# Comparing nanobody variants against Ecp2

The target is an Ecp2 effector protein domain-containing protein from leotiomyceta.

Target sequence: MHISLSSTVASLAALATLATPSSAFVMRIYDSGDCSGASRSVNVWDNTCATPGGFRSFTPTTYGTNHQRMYFFSPGNCGDIFNVLKEGWADGGGSLKIGTCYGFGNQVANAAASYYTA

Starting nanobody, numbered sequentially along its chain: QVQLQESGGGLVQPGGSLRLSCAASGFTIRDYWMYWVRQAPEKGLEWVSVIFHDTGDTYYADSVKGRFTVSRDNAKNTLYLQMNSLKPEDAAQYYCAKLEIEDRDKPHLVRGQGTQVTVSS

The two are predicted to dock like this:
């Protein structure tokens, strides 16, 4: 009873989920405002904040998990959800679509987050 | 049903410290992004700090970074804000808040009544 119930199942599940992010909203980010020129791929894992350096446009390449919502931030942290540059569904259920270029007008994003909505 | 009760505010001299507490009921704080926000007289709400629910990652406004620390005690369902090196510009009503996102809608904060922090020289 002790061994099978408390130590093996809970410990393994907790450890496994922390180490292996299996889902991310993936995007190419660009120095340009029109998704041209130099770019790189960025994973925004579920319930995380990515700080990949400044970018002026992006193209989604892989949707995130159902109910995840993307937020894009001018400062290099993801705390100020009241002053975001852009937001949208990470899961394909809204305006953010794979292959489409999105910009921030004359602004630069320095962080992006994926957040589960319950 | 959801309730947030802030405490620990008070009067402190510049350079002093305070520890704010936020007792939550009606929900489990570990399941939500939890925020500290503040409001000075005749100003809007200002974001102070956030702790992400499952990772425990923390982020801070530039004005408080290095001085304030958010933490939680999941067993007590309580959020904390340790405020060190307080400045007159930190004086405000401080609110604990739960981030709420209604399905396919904009996020909003569900907050308590707040606790007053006054910094006087």

All structures and binding changes here are computed predictions, not measurements.

## Design 1: H53Y+R104V

In the starting nanobody, our first template, His53 in CDR2 grazes the target's Asn47. Arg104 in CDR3 rests against target Trp89 and forms a salt bridge with Asp91.

With H53Y+R104V, the predicted complex seems more loosely bound, so the template stays. No reliable pose emerges. Valine cannot form a salt bridge, but the bulkier tyrosine could also be responsible.

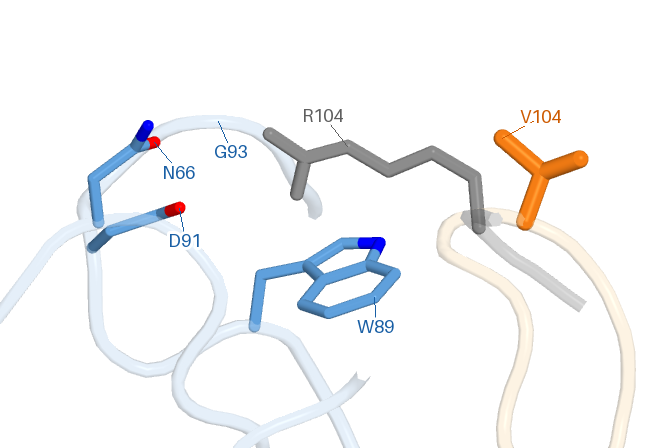
R104V overlaid on the template's pose, with the old side chain gray, the new one orange, and target residues including Trp89 and Asp91 blue. The close-ups each come from a single predicted structure, whose polar contacts are dashed; some don't hold up in repeat predictions, and the text doesn't count them.

## Design 2: F52L+H53P

Both mutations fall in CDR2, where Phe52 lies against the target's Cys49 and Cys78 and His53 only just reaches Asn47.

Set against the template, this variant has far superior predicted binding, and it becomes the new template. Leu52 meets target Thr48, and Pro53 settles against Asn47. Elsewhere, binder Trp33 gains target Ala113, while framework residues Val37 and Leu45 gain target Phe82. A slimmer, stiffer CDR2 may let the whole binding face sit closer, though neither mutation can be credited alone.

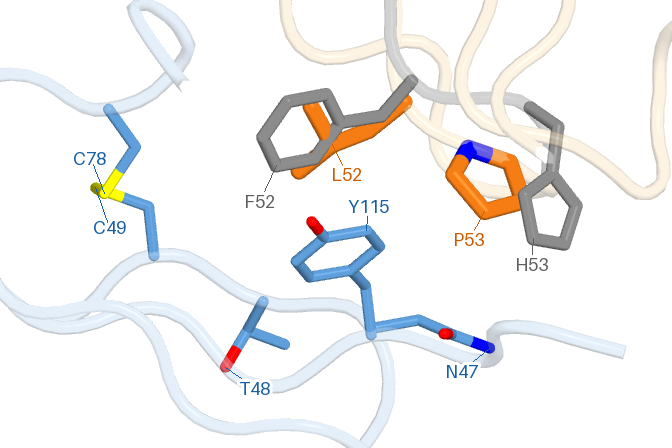
F52L+H53P beside target Asn47, Thr48, Cys49 and Cys78.

## Design 3: W33Y+K106H

Trp33 in CDR1 covers the target's Ala113 and Tyr115, while Lys106 in CDR3 forms a salt bridge with target Glu87.

The predicted interaction suffers badly, and both mutations are dropped. The variant's placement is uncertain, but tyrosine offers less surface than tryptophan, and a mostly neutral histidine is probably a poorer partner for glutamate.

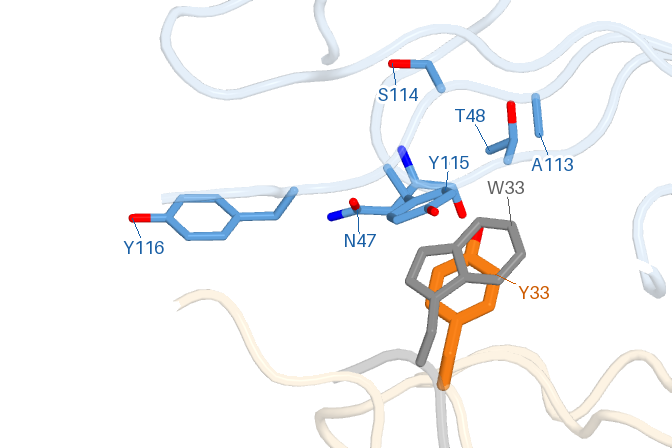
W33Y with target Ala113, Ser114, Tyr115 and Tyr116.

## Design 4: V50Y+P107A

Val50 in CDR2 brushes the target's Cys78 and Gly79. Pro107 in CDR3 leans on target Arg69 and Tyr71.

Grafting V50Y+P107A onto the template greatly loosens its predicted grip, so neither is kept. There is no dependable structure to inspect. Tyrosine may be too large for the space beside the target loop, and alanine gives up proline's rigidity without adding a polar side chain.

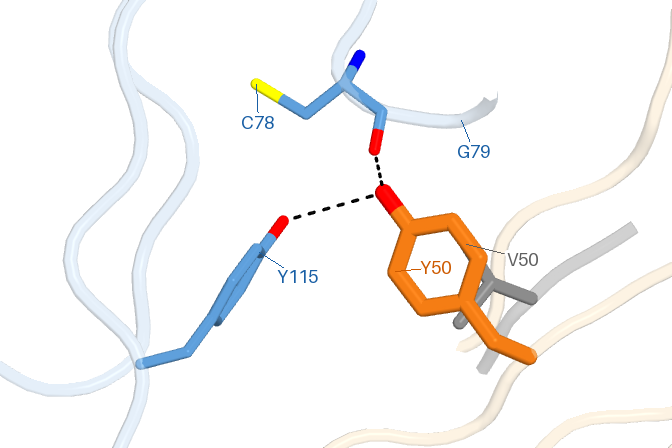
V50Y near target Cys78, Gly79 and Tyr115.

## Design 5: W33F+R104S

This pair replaces Trp33, which sits on the target's Ala113 and Tyr115, and Arg104, the partner of target Trp89 and Asp91.

Predicted binding after W33F+R104S is much weaker, and the template is unchanged. The new contacts cannot be assigned with confidence. A smaller ring and a missing charge might weaken CDR1 and CDR3 contacts at once.

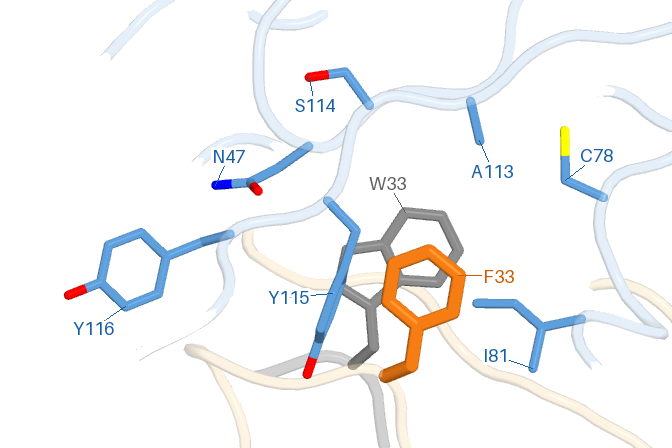
W33F among target Asn47, Ile81, Ala113 and Tyr115.

## Design 6: W33I+R104Y

Isoleucine replaces the tryptophan over target Ala113 and Tyr115, and tyrosine replaces the arginine beside target Trp89 and Asp91.

With W33I+R104Y, the modelled complex seems more loosely bound, so the template stands. Ile33 keeps target Tyr115, but Tyr104 finds no lasting partner. The nanobody shifts, its Tyr35 and Trp47 gaining hydrogen bonds to the target's Gly79 backbone and Asp80, respectively. Meanwhile, binder Val37, Leu45 and Trp47 all lose target Phe82. The new bonds apparently do not repay that lost hydrophobic packing.

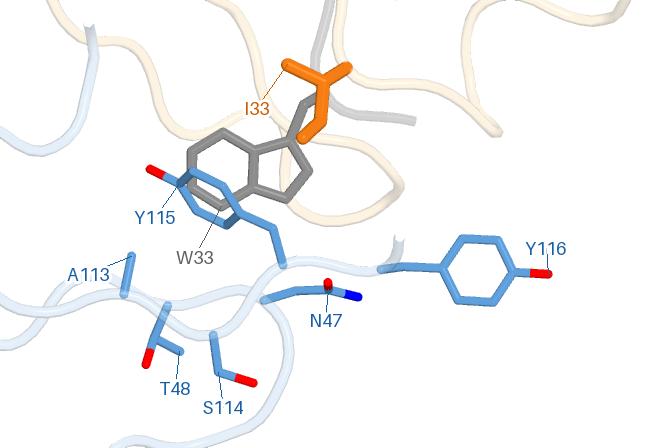
W33I alongside target Ala113, Ser114 and Tyr115.

## Design 7: L52F+L99K

Leu52, which touches the target's Thr48, returns to phenylalanine. Leu99 in CDR3, which contacts target Tyr115, becomes lysine.

Compared with the template, the variant's computed binding is far inferior, and it is set aside. No trustworthy pose is available. Lysine may bring an unpaired charge into a hydrophobic contact, while phenylalanine may undo part of the fit gained in design 2.

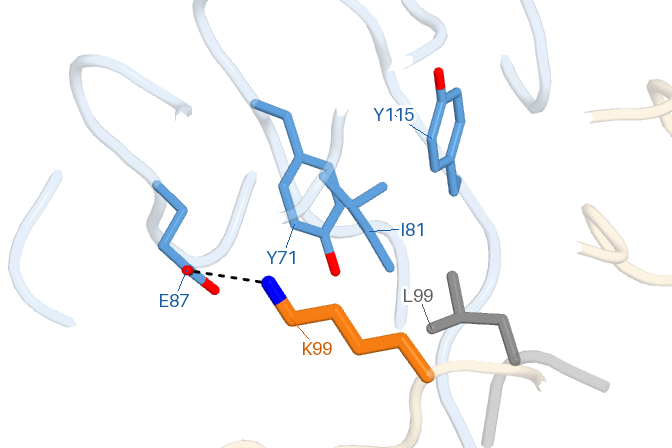
L99K with target Tyr71, Ile81, Glu87 and Tyr115.

## Design 8: W33M+R104S

Methionine takes over from Trp33 at the target's Ala113 and Tyr115, and serine from Arg104 at target Trp89 and Asp91.

The modelled interaction suffers heavily, and the template is retained. The binding geometry is unresolved, though a flexible methionine may be a poor substitute for a flat ring. Design 5 also carries R104S, so the serine could contribute to both losses.

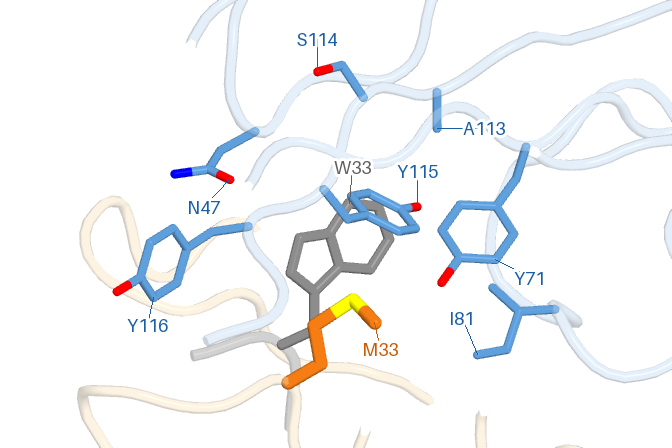
W33M amid target Tyr71, Ile81, Ala113 and Tyr115.

## Design 9: W33Y+L109W

Leu109 in CDR3 nestles against Ile81 and Phe82 on a target loop. It changes together with Trp33, the neighbour of target Ala113 and Tyr115.

Adding W33Y+L109W to the template sharply loosens its computed grip, and neither is carried forward. Trp109 keeps leucine's partners, but the pose moves and Tyr33 now meets target Asn47. Binder Trp47, Leu52 and Tyr59 lose target Phe82, Thr48 and Cys49, respectively. Extra bulk at 109, altered packing at 33, or both may pull the nanobody out of position.

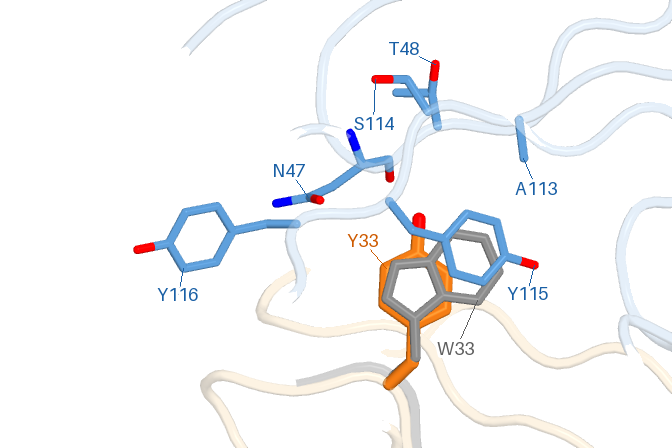
W33Y near target Asn47, Thr48, Ala113 and Tyr115.

## Design 10: W33H+K106H

Histidine replaces both Trp33, which lies over target Ala113 and Tyr115, and Lys106, which pairs with target Glu87.

Binding after W33H+K106H is expected to be much weaker, so the template remains. The pose is too uncertain to interpret. As in design 3, a smaller ring accompanies the removal of lysine's charge, and either could explain the drop.

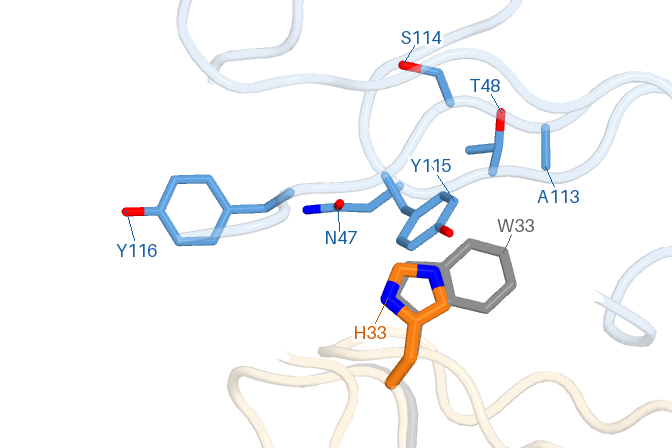
W33H laid onto the template's pose, with target Ala113, Ser114 and Tyr115.

## Design 11: E102D+P107S

Both positions belong to CDR3. Glu102 has no consistent contact with the target, while Pro107 presses against target Arg69 and Tyr71.

With E102D+P107S, the predicted complex seems far more tightly bound, and this design becomes the template. Ser107 stays against target Tyr71 and hydrogen-bonds to both it and Glu87. The backbone of binder Asp105 gains a hydrogen bond to target Arg69, while binder Arg104 releases target Trp89 and Asp91.

A small hydroxyl side chain plausibly suits this polar patch, and removing proline may let the loop rearrange. Asp102 makes no stable contact either, but could still influence the loop's shape.

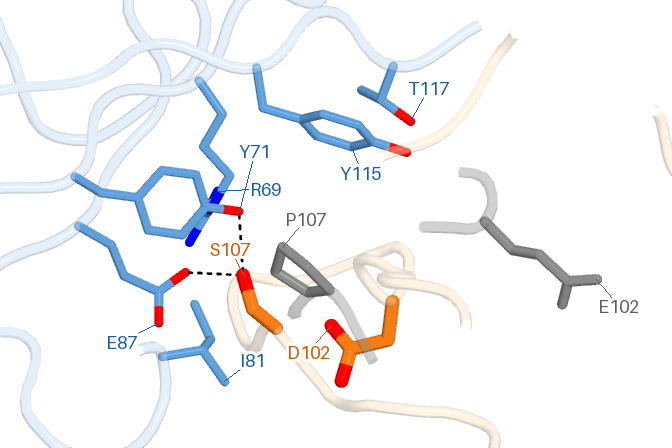
E102D+P107S with target Arg69, Tyr71 and Glu87.

## Design 12: W33F+D105E

In this template, Trp33 spans the target's Ala113, Ser114 and Tyr115, and Asp105 bonds through its backbone to target Arg69.

Set against the template, the variant shows inferior predicted binding and is not kept. Glu105 preserves the backbone bond, but Phe33 reaches only target Tyr115. Binder Pro53 and Leu99 lose target Asn47 and Tyr115, respectively, while binder Trp47 and Leu52 gain Asn77 and Tyr115. Phenylalanine may give up surface with no polar contact in return, although the longer glutamate could also matter.

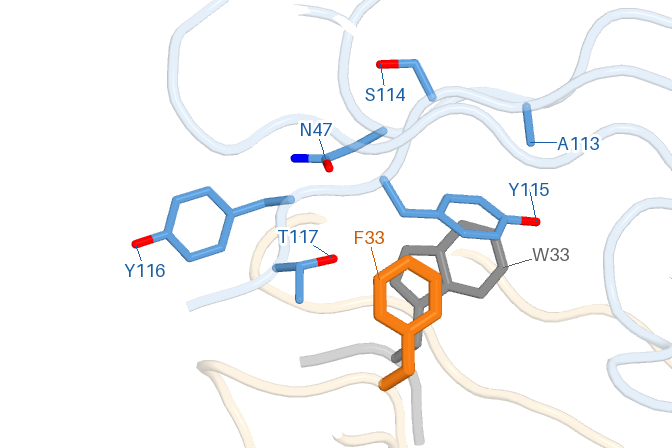
W33F beside target Ala113, Ser114, Tyr115 and Thr117.

## Design 13: P53W+S107Q

Pro53 sits against the target's Asn47, and Ser107 hydrogen-bonds to target Tyr71 and Glu87.

The computed interaction suffers severely, leaving the template in place. The variant cannot be positioned reliably. Both replacements are much larger, so crowding is a reasonable guess: glutamine can form hydrogen bonds, but may overshoot the partners that serine reaches.

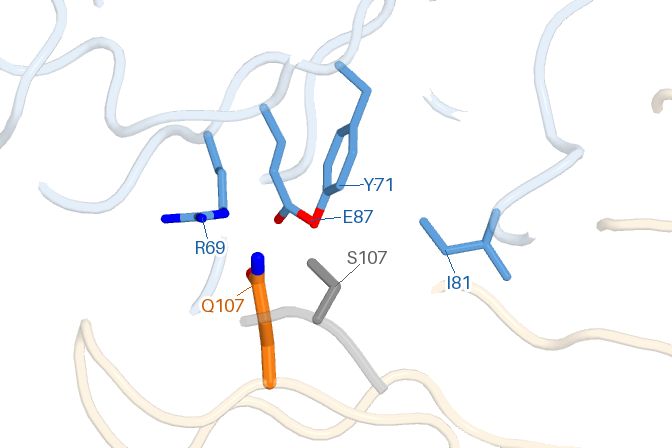
S107Q superimposed on the template's pose, with target Arg69, Tyr71 and Glu87.

## Design 14: S107P+L109P

Prolines replace Ser107, the partner of target Tyr71 and Glu87, and Leu109, which touches target Ile81 and Phe82.

Grafting S107P+L109P onto the template loosens its predicted grip, so both are dropped. Pro107 rests on target Arg69, and Pro109 retains only Phe82. Binder Arg104 returns to target Trp89 and Asp91, and binder Tyr32 picks up Ala118, but the hydrogen bonds from Ser107 and the Asp105 backbone disappear. This suggests that Arg104's contacts cannot make up for the lost polar network and thinner packing at 109.

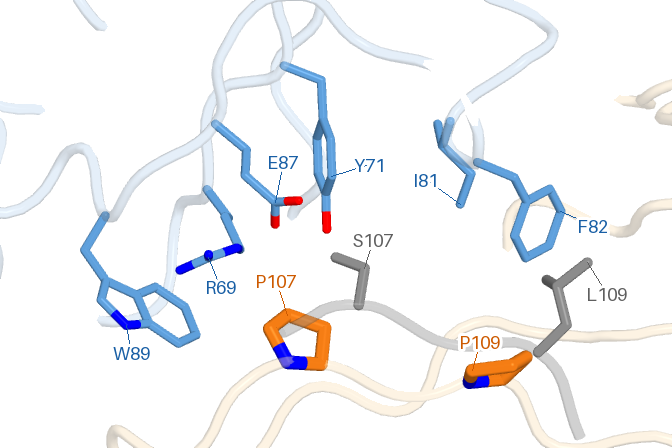
S107P+L109P among target Arg69, Tyr71, Ile81, Phe82 and Glu87.

## Design 15: W33Q+Y59W

Trp33 lies along the target's Ala113, Ser114 and Tyr115, while Tyr59 in CDR2 contacts target Cys49 and Cys78.

Predicted binding after W33Q+Y59W is stronger, making this the new template. Gln33 keeps target Tyr115 and adds hydrogen bonds to Thr117 and the Tyr116 backbone. Trp59 spreads across target Thr48, Cys49 and Tyr115. Binder Leu52 gains target Asn47 and Tyr115 as Pro53 and Leu99 give them up, and binder Tyr32 reaches Ala118.

The mutations may complement each other, with glutamine supplying polar contacts and the new tryptophan covering target Tyr115. Neither is tested alone.

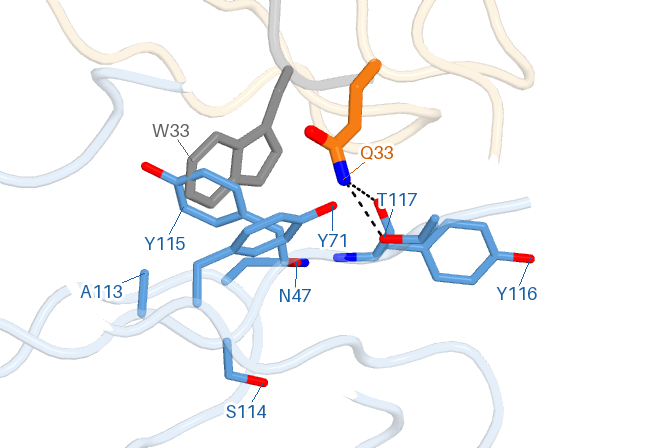
W33Q with target Tyr115, Tyr116 and Thr117.

## Design 16: Q33R+P53R

Gln33 touches target Tyr115 and bonds to Thr117 and the Tyr116 backbone. Pro53 now rests against target Tyr116.

With Q33R+P53R, the modelled complex seems more loosely bound, and the template holds. Both arginines keep their predecessors' contacts, and Arg33 adds packing and a hydrogen bond with target Tyr71. However, binder Trp47 and Trp59 lose target Cys78 and Thr48, respectively, and the binder's Tyr60 backbone loses its bond to target Asn77. The local contacts do not explain the decline, but accommodating long, charged side chains may disturb the wider interface.

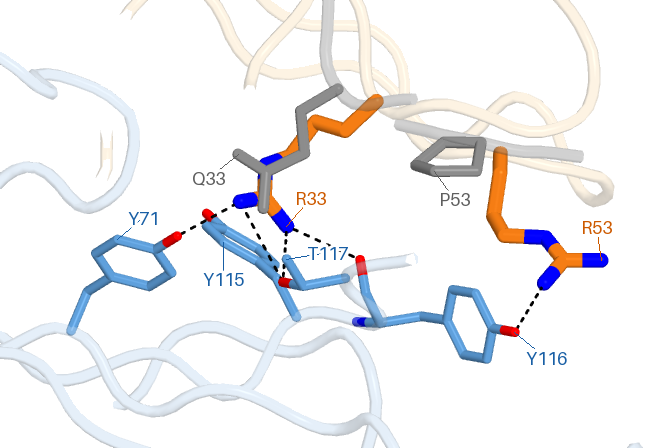
Q33R+P53R beside target Tyr71, Tyr115, Tyr116 and Thr117.

## Design 17: W59F+S107M

Trp59 covers the target's Thr48, Cys49 and Tyr115. Ser107 hydrogen-bonds to target Tyr71 and Glu87, also reaching the latter through its backbone.

Against the template, this variant's predicted binding is far inferior, and it is discarded. Phe59 holds only target Tyr115. Met107 touches target Tyr71, Ile81, Val84 and Glu87 and keeps the backbone bond, but lacks serine's hydroxyl. Binder Gln33 gains a bond to target Tyr71, while binder Tyr60 loses its bond to Asn77. Added hydrophobic contact apparently cannot offset the smaller ring and missing hydroxyl together.

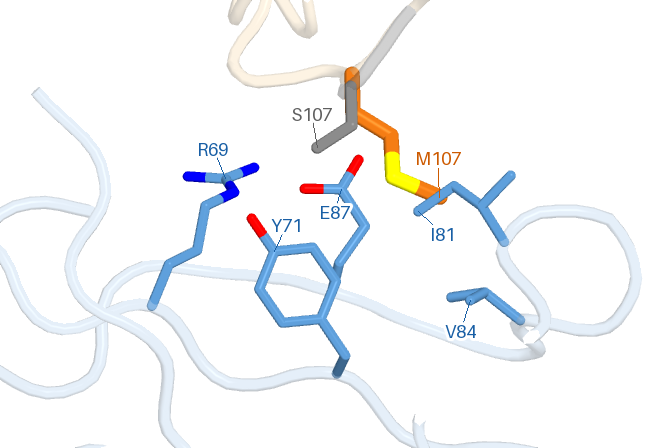
S107M among target Tyr71, Ile81, Val84 and Glu87.

## What this target wants from a binder

Design 15 ranks highest, with far better predicted binding than the start and a confidently modelled interface. It carries W33Q+F52L+H53P+Y59W+E102D+P107S.

Its sequence: QVQLQESGGGLVQPGGSLRLSCAASGFTIRDYQMYWVRQAPEKGLEWVSVILPDTGDTWYADSVKGRFTVSRDNAKNTLYLQMNSLKPEDAAQYYCAKLEIDDRDKSHLVRGQGTQVTVSS

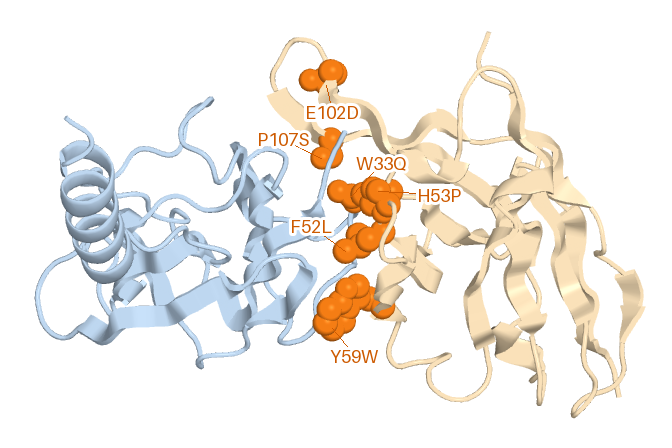
The whole complex, with the target pale blue, the binder pale orange and side chains that differ from the start as orange spheres.

The predictions favor a hydrophobic cradle for the target's Ile81 and Phe82. Binder Val37, Leu45 and Trp47 surround Phe82, Tyr35 and Leu99 meet Ile81, and Leu109 touches both. Around target Tyr115, they favor a broad aromatic at binder position 59 paired with a neutral, hydrogen-bonding glutamine at 33, supported by compact Leu52 and Pro53.

At the target's polar patch of Arg69, Tyr71 and Glu87, they favor a small hydroxyl at binder position 107. Binder Asp105 adds a salt bridge to Arg69, and Ile101 lies against target Arg69, Trp89 and Thr117.

The predictions argue against bulky residues at binder positions 50, 53 and 107, lysine at 99, histidine at 106, and tryptophan or proline at 109. They also disfavor shrinking Trp33 without gaining polar contacts. Because every design changes a pair of residues, these preferences are best read as applying to combinations, with each new contact weighed against what is lost elsewhere.